Interviewer: The starting design is a nanobody against a DUF7710 domain-containing protein from Bacteroidota, possibly just one domain of it.

Target: MTEVWVFHGAGGRFTSGVFSTQAQAEVFINRYRLTGILTKYPVDSSAYDWAIQEKLFTPTKPAHYEAGFIQRFTTASQEHYHYDPDDLG

Starting binder: QVQLQESGGGLVQAGGSLRLSCAASGSIDDDYLLGWYRQAPGKQRELVAHSTYQGSTKYADSVKGRFTISRDNAKNTVYLQMNSLKPEDTAVYYCNAHDQAGGILGGFYWGQGTQVTVSS

Predicted complex (target, then binder):
Amino acid sequence: MTEVWVFHGAGGRFTSGVFSTQAQAEVFINRYRLTGILTKYPVDSSAYDWAIQEKLFTPTKPAHYEAGFIQRFTTASQEHYHYDPDDLG
Amino acid sequence: QVQLQESGGGLVQAGGSLRLSCAASGSIDDDYLLGWYRQAPGKQRELVAHSTYQGSTKYADSVKGRFTISRDNAKNTVYLQMNSLKPEDTAVYYCNAHDQAGGILGGFYWGQGTQVTVSS
């Protein structure tokens, strides 16, 4: 398994589901009509390292190499989808 | 707080071009992604393109080679040049700002959206 799908529910402090496929995550999301963001993550790689490796982020200042930045790094460059049950007409 | 002001949408024939603009203001810094999402009726909102402050770009596969994102960091403004438009590009286009340093609750800030309609 080289990637997983992680669901971050609106209003939640932590992820509320990790799924092997987008389809399995959508079963959960649609069953309960959830609001949030479903994001594909590489396994065994941080978002920071992945984004640099994929040339989707380039560190350009000292702060970008500091633990405080790295530990908080998230990126919309990962494949992701926004779910809102009010958008399903 | 981040505010986004979009412009440039409209109706265009297939093969035509449009240029979208979005000015960002408020508490925005050089760790924000600026970019564009779109949403067609009955579909999830999807990324079209975005740019880092440093100039790295990402495009959806469906728009590569046809759309170009550019960013004016001095004005906190992002542009989407859309060429060779197809009917399947019809959607509401949303400007977006995303804080890459935001931690667990990192946010997405959205504009009001602008309609792009591509007629055949």
């Amino acid at each position: 398994m080289t990637e997983v799908w992680v669901f971050h529910g609106a209003g939640g402090r932590f992820t509320s589901g990790v799924f092997s496929t987008q389809a399995q995550a959508e079963v959960f999301i649609n069953r309960y009509r959830l609001t949030g963001i479903l994001t594909k993550y590489p396994v065994d790689s941080s978002a920071y390292d992945w984004a640099i490796q994929e040339k989707l982020f380039t560190p350009t200042k000292p702060a970008h190499y500091e633990a405080g930045f790295i530990q908080r790094f998230t990126t919309a460059s990962q494949e992701h989808y926004h779910y809102d049950p009010d958008d399903l007409g | 707080q981040v505010q986004l002001q979009e412009s440039g949408g409209g109706l265009v024939q297939a093969g035509g071009s449009l240029r979208l603009s979005c000015a960002a203001s408020g508490s925005i810094d050089d760790d924000y992604l600026l970019g564009w999402y779109r949403q067609a009726p009955g579909k999830q909102r999807e990324l079209v393109a975005h740019s880092t402050y440093q100039g790295s770009t990402k495009y959806a596969d469906s728009v590569k080679g046809r759309f170009t994102i550019s960013r004016d960091n001095a004005k906190n403004t992002v542009y989407l040049q859309m060429n060779s438009l197809k009917p399947e590009d019809t959607a509401v286009y949303y400007c977006n700002a995303h804080d890459q340093a935001g931690g667990i609750l990192g946010g997405f800030y959205w504009g009001q959206g602008t309609q792009v309609t591509v007629s055949s």

How does it sit?

Designer: Its CDR3 loop lies along target residues Arg72 to Ala76, CDR1 reaches the target's Lys61 and His64, and CDR2 meets target Leu56, Thr60 and Ser77. The framework also contacts target His80, His82, Tyr83 and Asp87. Numbering is sequential along each chain, with no antibody scheme. All structures and outcomes here are computed, so experiments might show something different.

Interviewer: Binder Asp31, in CDR1, hydrogen-bonds to target His64. Does changing aspartate 31 to serine strengthen the binder's hold?

Designer: No, predicted binding stays roughly where it was, so the starting design remains the incumbent. Serine rests against target Phe69, and binder Asp30 takes over the bond to target His64, which may compensate.

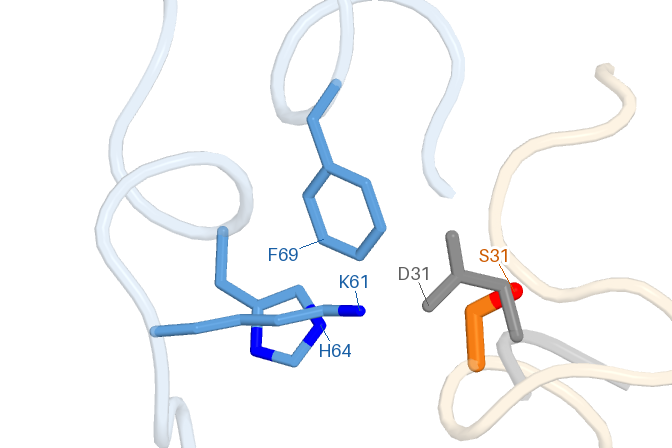
Aspartate 31 to serine, with the old side chain gray, the new one orange, and target Lys61, His64 and Phe69 blue. The close-ups each come from a single predicted structure, whose polar contacts are dashed; the text counts only contacts that most of the models share.

Interviewer: In CDR3, binder Leu105 grazes target Gly12. I'm curious whether leucine 105 to tyrosine leaves the target bound more firmly.

Designer: No, about as firmly in the prediction. Tyrosine hydrogen-bonds to the backbone of target His8, Ala10 and Ile37 and packs around them. These contacts don't explain the tie, and leucine stays.

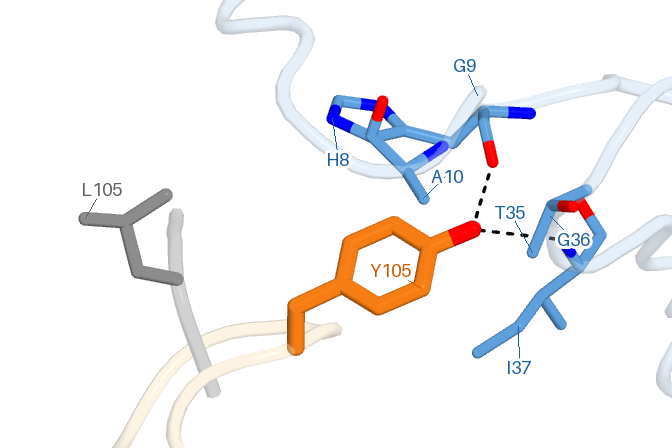
Leucine 105 to tyrosine near target His8, Ala10 and Ile37, with the old binder overlaid on the new pose.

Interviewer: Binder Gly102 has no consistent target contact. True or false: the glycine 102 to alanine variant would outperform the incumbent.

Designer: False, the two are predicted to tie, so glycine stays. The variant's pose is too uncertain to interpret.

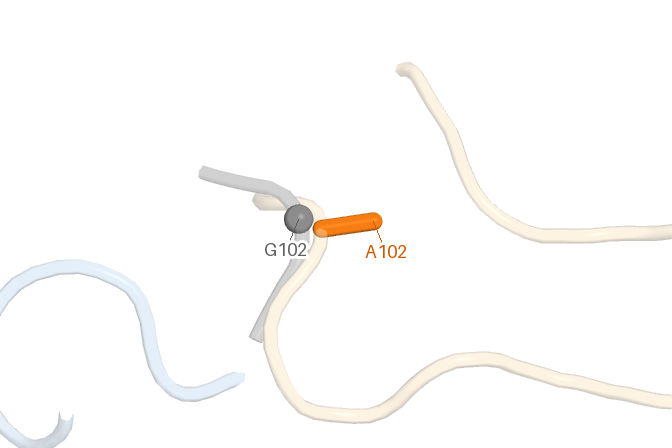
Glycine 102 to alanine, with no target residue near enough to draw.

Interviewer: Binder Gly103 brushes target Arg72 and Thr74. Does glycine 103 to asparagine strengthen binding?

Designer: No, computed binding is about the same, and the incumbent stands. There is no reliable pose from which to read asparagine's contacts.

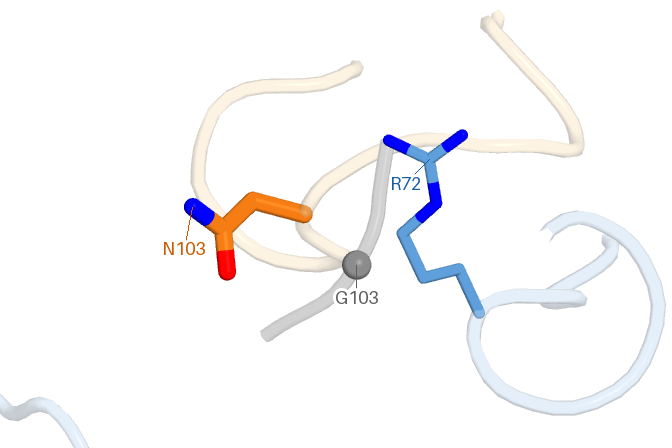
Glycine 103 to asparagine beside target Arg72.

Interviewer: At that same lightly touching position, would glycine 103 to valine hold the target more firmly?

Designer: No, less firmly by prediction, so it is dropped. The pose is again uncertain. Perhaps the loop needs a backbone shape that glycine and asparagine adopt more easily than branched valine.

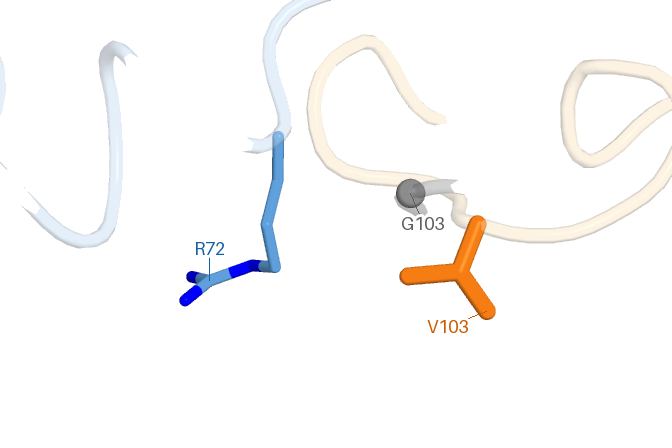
Glycine 103 to valine beside target Arg72.

Interviewer: Binder Ile104 makes no lasting contact with the target. True or false: isoleucine 104 to valine would beat the incumbent.

Designer: False, a tie is expected, and isoleucine remains. Valine settles against target His8 and Ile37, but that packing brings no evident advantage.

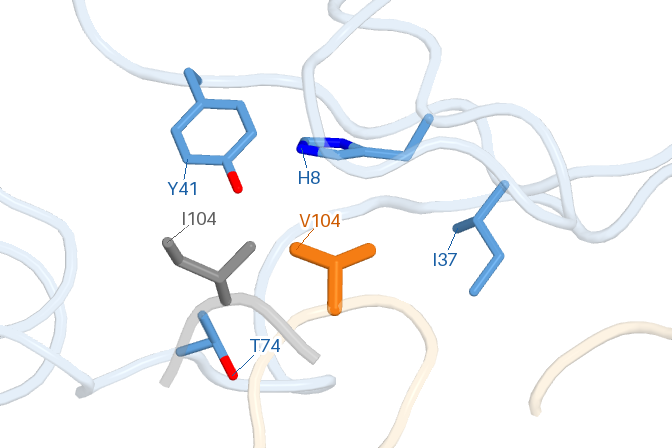
Isoleucine 104 to valine near target His8, Ile37, Tyr41 and Thr74, with the old binder overlaid on the new pose.

Interviewer: Binder Ala101 hydrogen-bonds through its backbone to target Arg72. Does alanine 101 to glutamine strengthen the hold?

Designer: Yes, predicted binding is far stronger, and this variant becomes the incumbent. Glutamine hydrogen-bonds to target Arg72 and the backbone of target Phe69, and lies against both. Binder Gln100 and Leu105 gain packing too. The likely advantage is a side chain long enough to reach this helical stretch, with an amide to bond there.

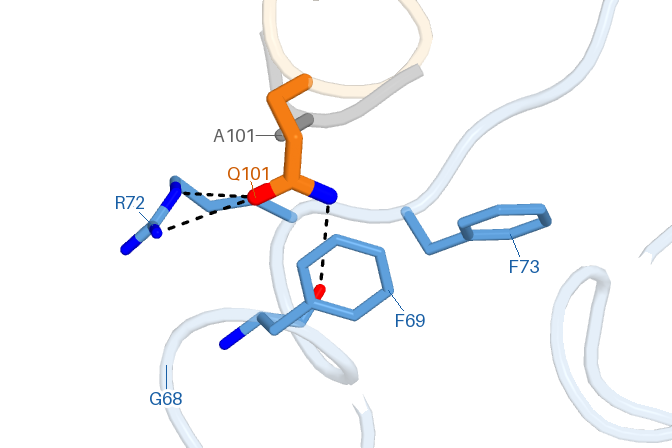
Alanine 101 to glutamine among target Gly68, Phe69, Arg72 and Phe73.

Interviewer: Binder Gln100 packs against target Phe73 and Thr75, hydrogen-bonds to the latter, and pairs backbones with target Thr74. I wonder whether glutamine 100 to tyrosine binds more firmly.

Designer: Yes, more firmly as modelled, so tyrosine is carried forward with Gln101. It keeps the packing and backbone pairing and also reaches target Phe57, while binder His98 gains hydrogen bonds to target Thr74. A ring probably suits these target phenylalanines well enough to outweigh the lost bond to target Thr75.

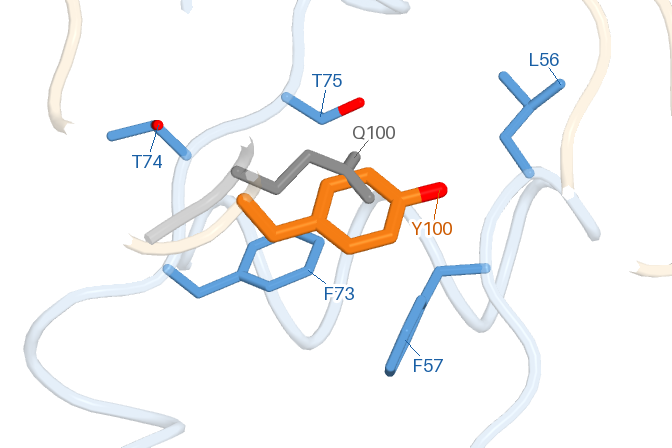
Glutamine 100 to tyrosine among target Phe57, Phe73, Thr74 and Thr75.

Interviewer: Binder Gly103 now just skims target Thr74. True or false: glycine 103 to proline would outperform the incumbent.

Designer: False, it is predicted to fall far behind and is discarded. Proline finds no stable contact, and binder His98 shifts its bond from the backbone of target Thr74 to that of Ala76. Proline's ring may force an unsuitable loop shape.

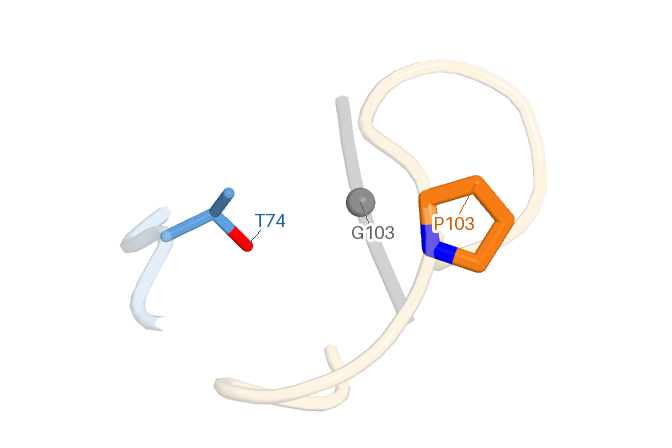
Glycine 103 to proline beside target Thr74.

Interviewer: In CDR1, binder Leu33 rests on target Ala76. Does leucine 33 to tyrosine strengthen binding?

Designer: No, computed binding gets much weaker, so leucine stays. Tyrosine packs against and hydrogen-bonds to target Thr75 instead, while binder His98 loses its bonds to target Thr74. The larger ring may fit poorly over the target's small alanine.

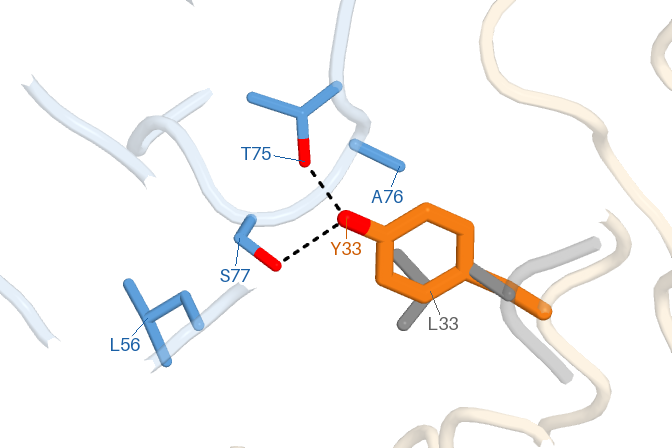
Leucine 33 to tyrosine near target Leu56, Thr75, Ala76 and Ser77.

Interviewer: Binder Asp30, also in CDR1, forms a salt bridge with target Lys61 and a hydrogen bond with target Thr60. Would aspartate 30 to leucine leave the target held more firmly?

Designer: No, less firmly in the prediction, and aspartate is retained. Leucine only grazes target Thr60, Lys61 and His64. A hydrocarbon side chain can replace neither interaction, which probably accounts for the loss.

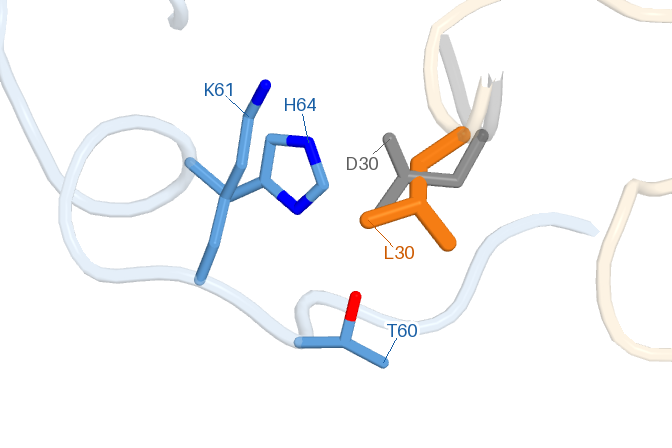
Aspartate 30 to leucine near target Thr60, Lys61 and His64.

Interviewer: In CDR3, binder His98 hydrogen-bonds to target Thr74 and lies against target Thr75 and Ala76. True or false: histidine 98 to phenylalanine would outperform the incumbent.

Designer: True, it is predicted to bind better, and it joins Tyr100 and Gln101 in the incumbent. Phenylalanine gives up the hydrogen bonds but packs along that whole stretch, and binder His50 regains a bond to target Ser77. The threonines and alanine offer methyl groups, which may favor a nonpolar ring.

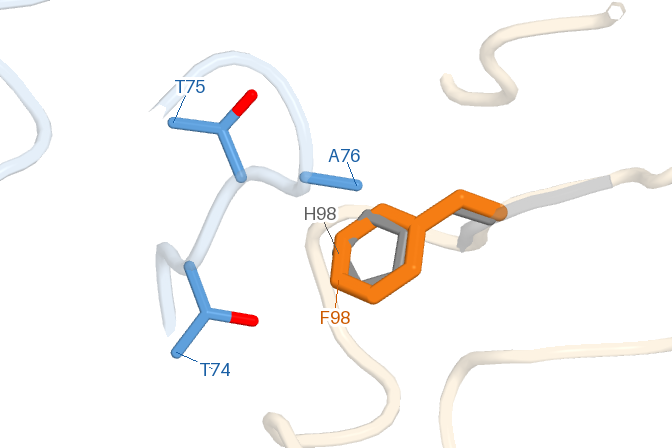
Histidine 98 to phenylalanine beside target Thr74, Thr75 and Ala76.

Interviewer: Binder Gly103 still only brushes target Thr74. Does glycine 103 to alanine tighten the hold?

Designer: No, modelled binding is far weaker, so glycine stays. Alanine makes no consistent contact, and neighboring binder Ile104 loses its packing against target Ile37 and Thr74. Such a cost from one methyl group suggests a backbone constraint. That also fits asparagine's tie in the starting design, since asparagine tolerates glycine-like conformations unusually well.

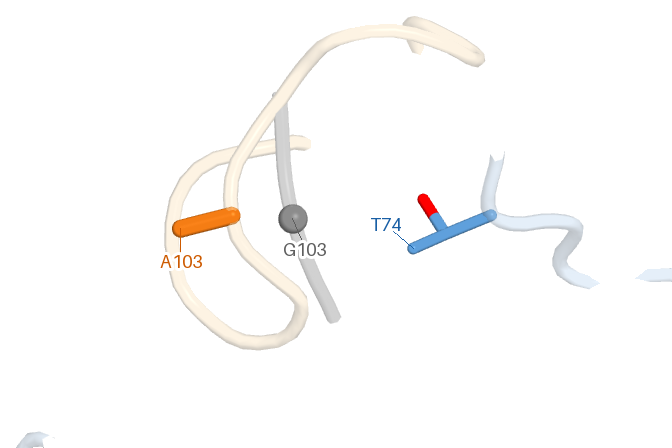
Glycine 103 to alanine beside target Thr74.

Interviewer: Binder Tyr100 sits against target Phe57, Phe73 and Thr75, with its backbone bonded to target Thr74. I'm curious whether tyrosine 100 to phenylalanine binds more firmly.

Designer: No, about as firmly by prediction, and tyrosine remains. Phenylalanine preserves the same packing and backbone pairing, suggesting that the hydroxyl adds little.

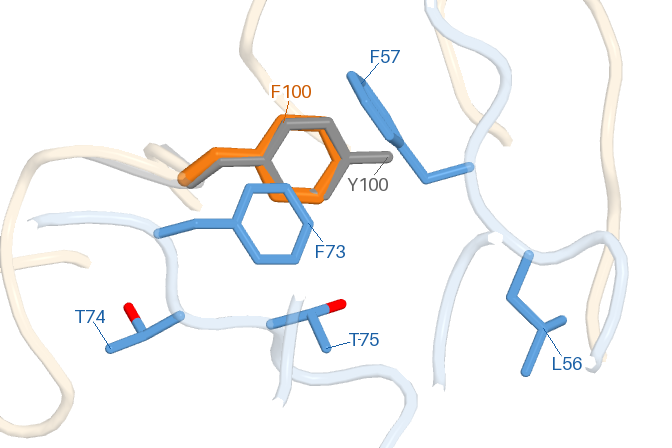
Tyrosine 100 to phenylalanine among target Phe57, Phe73, Thr74 and Thr75.

Interviewer: With Phe98 now in the binder, its Leu33 still rests on target Ala76. True or false: leucine 33 to tyrosine would outperform this incumbent.

Designer: False, it is expected to underperform by a wide margin and is set aside. This time tyrosine does contact target Ala76, but binder His50 loses its packing there, and binder Tyr100 loses target Thr75. Crowding of neighbors could explain the result in both backgrounds.

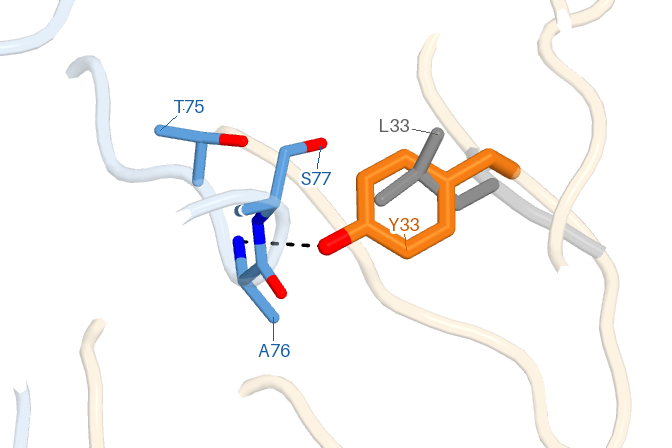
Leucine 33 to tyrosine near target Thr75, Ala76 and Ser77.

Interviewer: Back at the binder ring lying against target Phe57, Phe73 and Thr75, does tyrosine 100 to tryptophan strengthen binding?

Designer: No, predicted binding gets weaker, so tyrosine stays. Tryptophan keeps that packing and adds a hydrogen bond to target Thr75, but binder Asp31, Gln54 and Lys58 each lose a contact. The bulkier ring may nudge the other loops out of place.

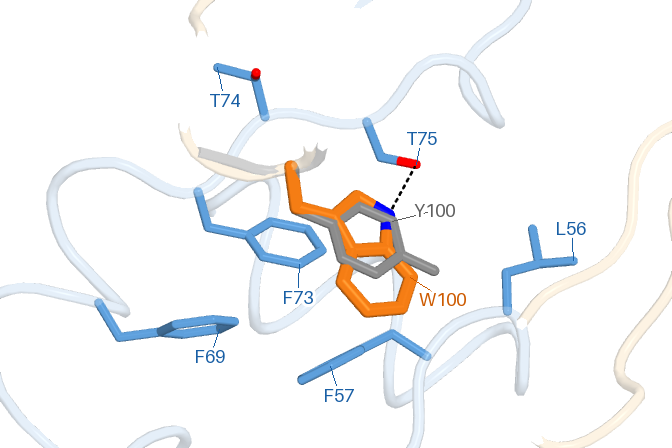
Tyrosine 100 to tryptophan among target Phe57, Phe69, Phe73 and Thr75.

Interviewer: Starting from those same contacts, would tyrosine 100 to threonine leave the target bound more firmly?

Designer: No, less firmly as computed, and the incumbent stands. Threonine keeps the backbone pairing and touches target Phe73, but loses target Phe57 and Thr75. It is probably too short to span the patch.

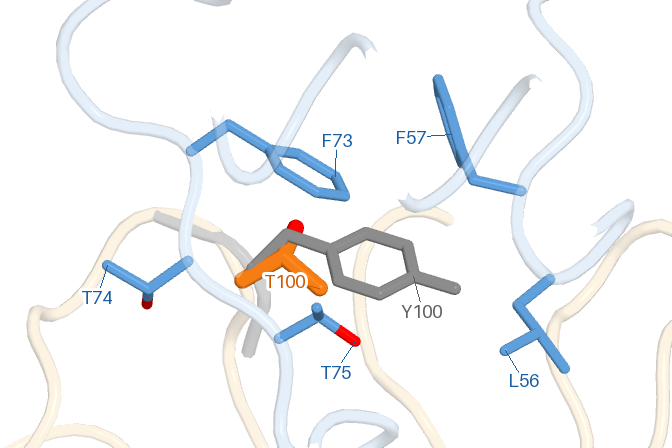
Tyrosine 100 to threonine among target Phe57, Phe73, Thr74 and Thr75.

Interviewer: Binder Phe108, in CDR3, lies against target Ile37, Ala76 and His82. True or false: phenylalanine 108 to glycine would beat the incumbent.

Designer: False, it is predicted to bind far worse, so phenylalanine is kept. Glycine has no lasting target contact, and binder Asp31 and Ile104 lose some packing too. Removing the ring likely leaves a gap against the target's strands.

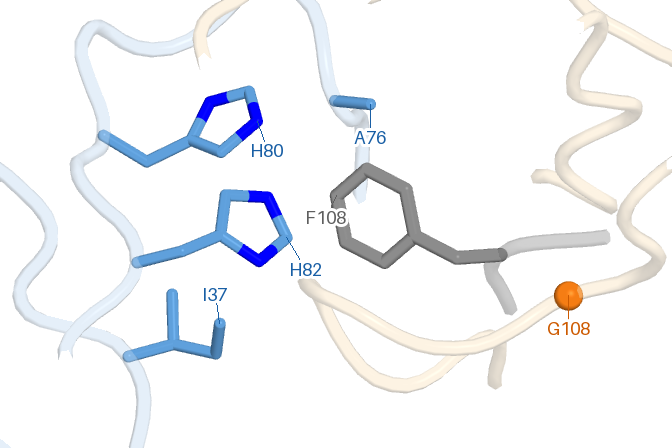
Phenylalanine 108 to glycine near target Ile37, Ala76, His80 and His82.

Interviewer: Where binder Leu33 meets target Ala76, does leucine 33 to valine strengthen the hold?

Designer: No, modelled binding is much weaker, and leucine remains. Valine loses target Ala76 and only skims target Thr75. It seems too short where tyrosine seems too bulky.

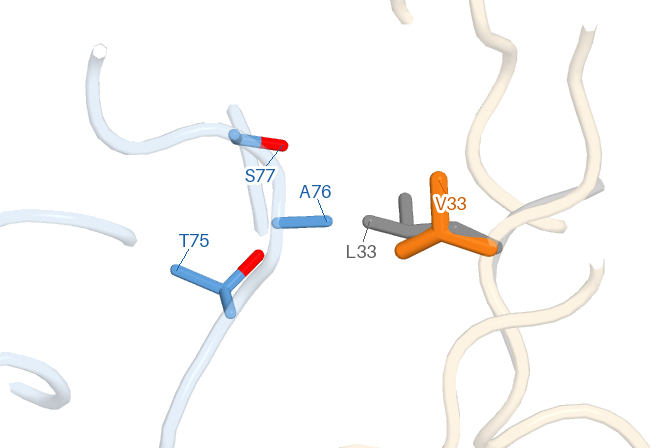
Leucine 33 to valine near target Thr75, Ala76 and Ser77.

Interviewer: Which design comes out best overall?

Designer: The one combining alanine 101 to glutamine, glutamine 100 to tyrosine and histidine 98 to phenylalanine. It is predicted to bind far better than the start, and its interface is modelled with confidence.

Final binder: QVQLQESGGGLVQAGGSLRLSCAASGSIDDDYLLGWYRQAPGKQRELVAHSTYQGSTKYADSVKGRFTISRDNAKNTVYLQMNSLKPEDTAVYYCNAFDYQGGILGGFYWGQGTQVTVSS

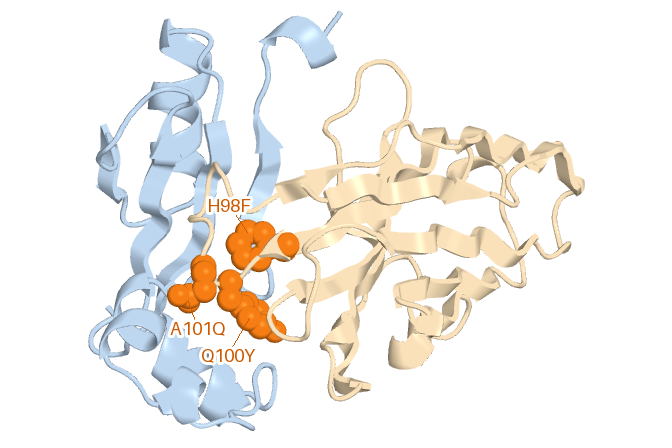
The final complex, with the target pale blue, the binder pale orange, and the side chains that differ from the start as orange spheres.

Interviewer: So what does this target want from a binder?

Designer: The predictions favor a close fit along target Phe69 to Ala76. In the binder, that means phenylalanine at 98 over the target's threonines and alanine, tyrosine or phenylalanine at 100 against target Phe57 and Phe73, and glutamine at 101 reaching target Phe69 and Arg72. They also favor keeping binder Leu33 on target Ala76, binder Phe108 against target Ile37 and His82, and binder Asp30 paired with target Lys61. CDR2 and the framework add contacts, though no variant tests them.

On the binder, the predictions argue against a larger or smaller side chain at 33, tryptophan or threonine at 100, a nonpolar residue at 30, and removing the ring at 108. Extra contacts at 104 or 105 bring no predicted gain in the variants tried. Position 103 hardly meets the target, yet the predictions favor keeping glycine there and avoiding alanine, valine and proline, probably to preserve the shape of the loop.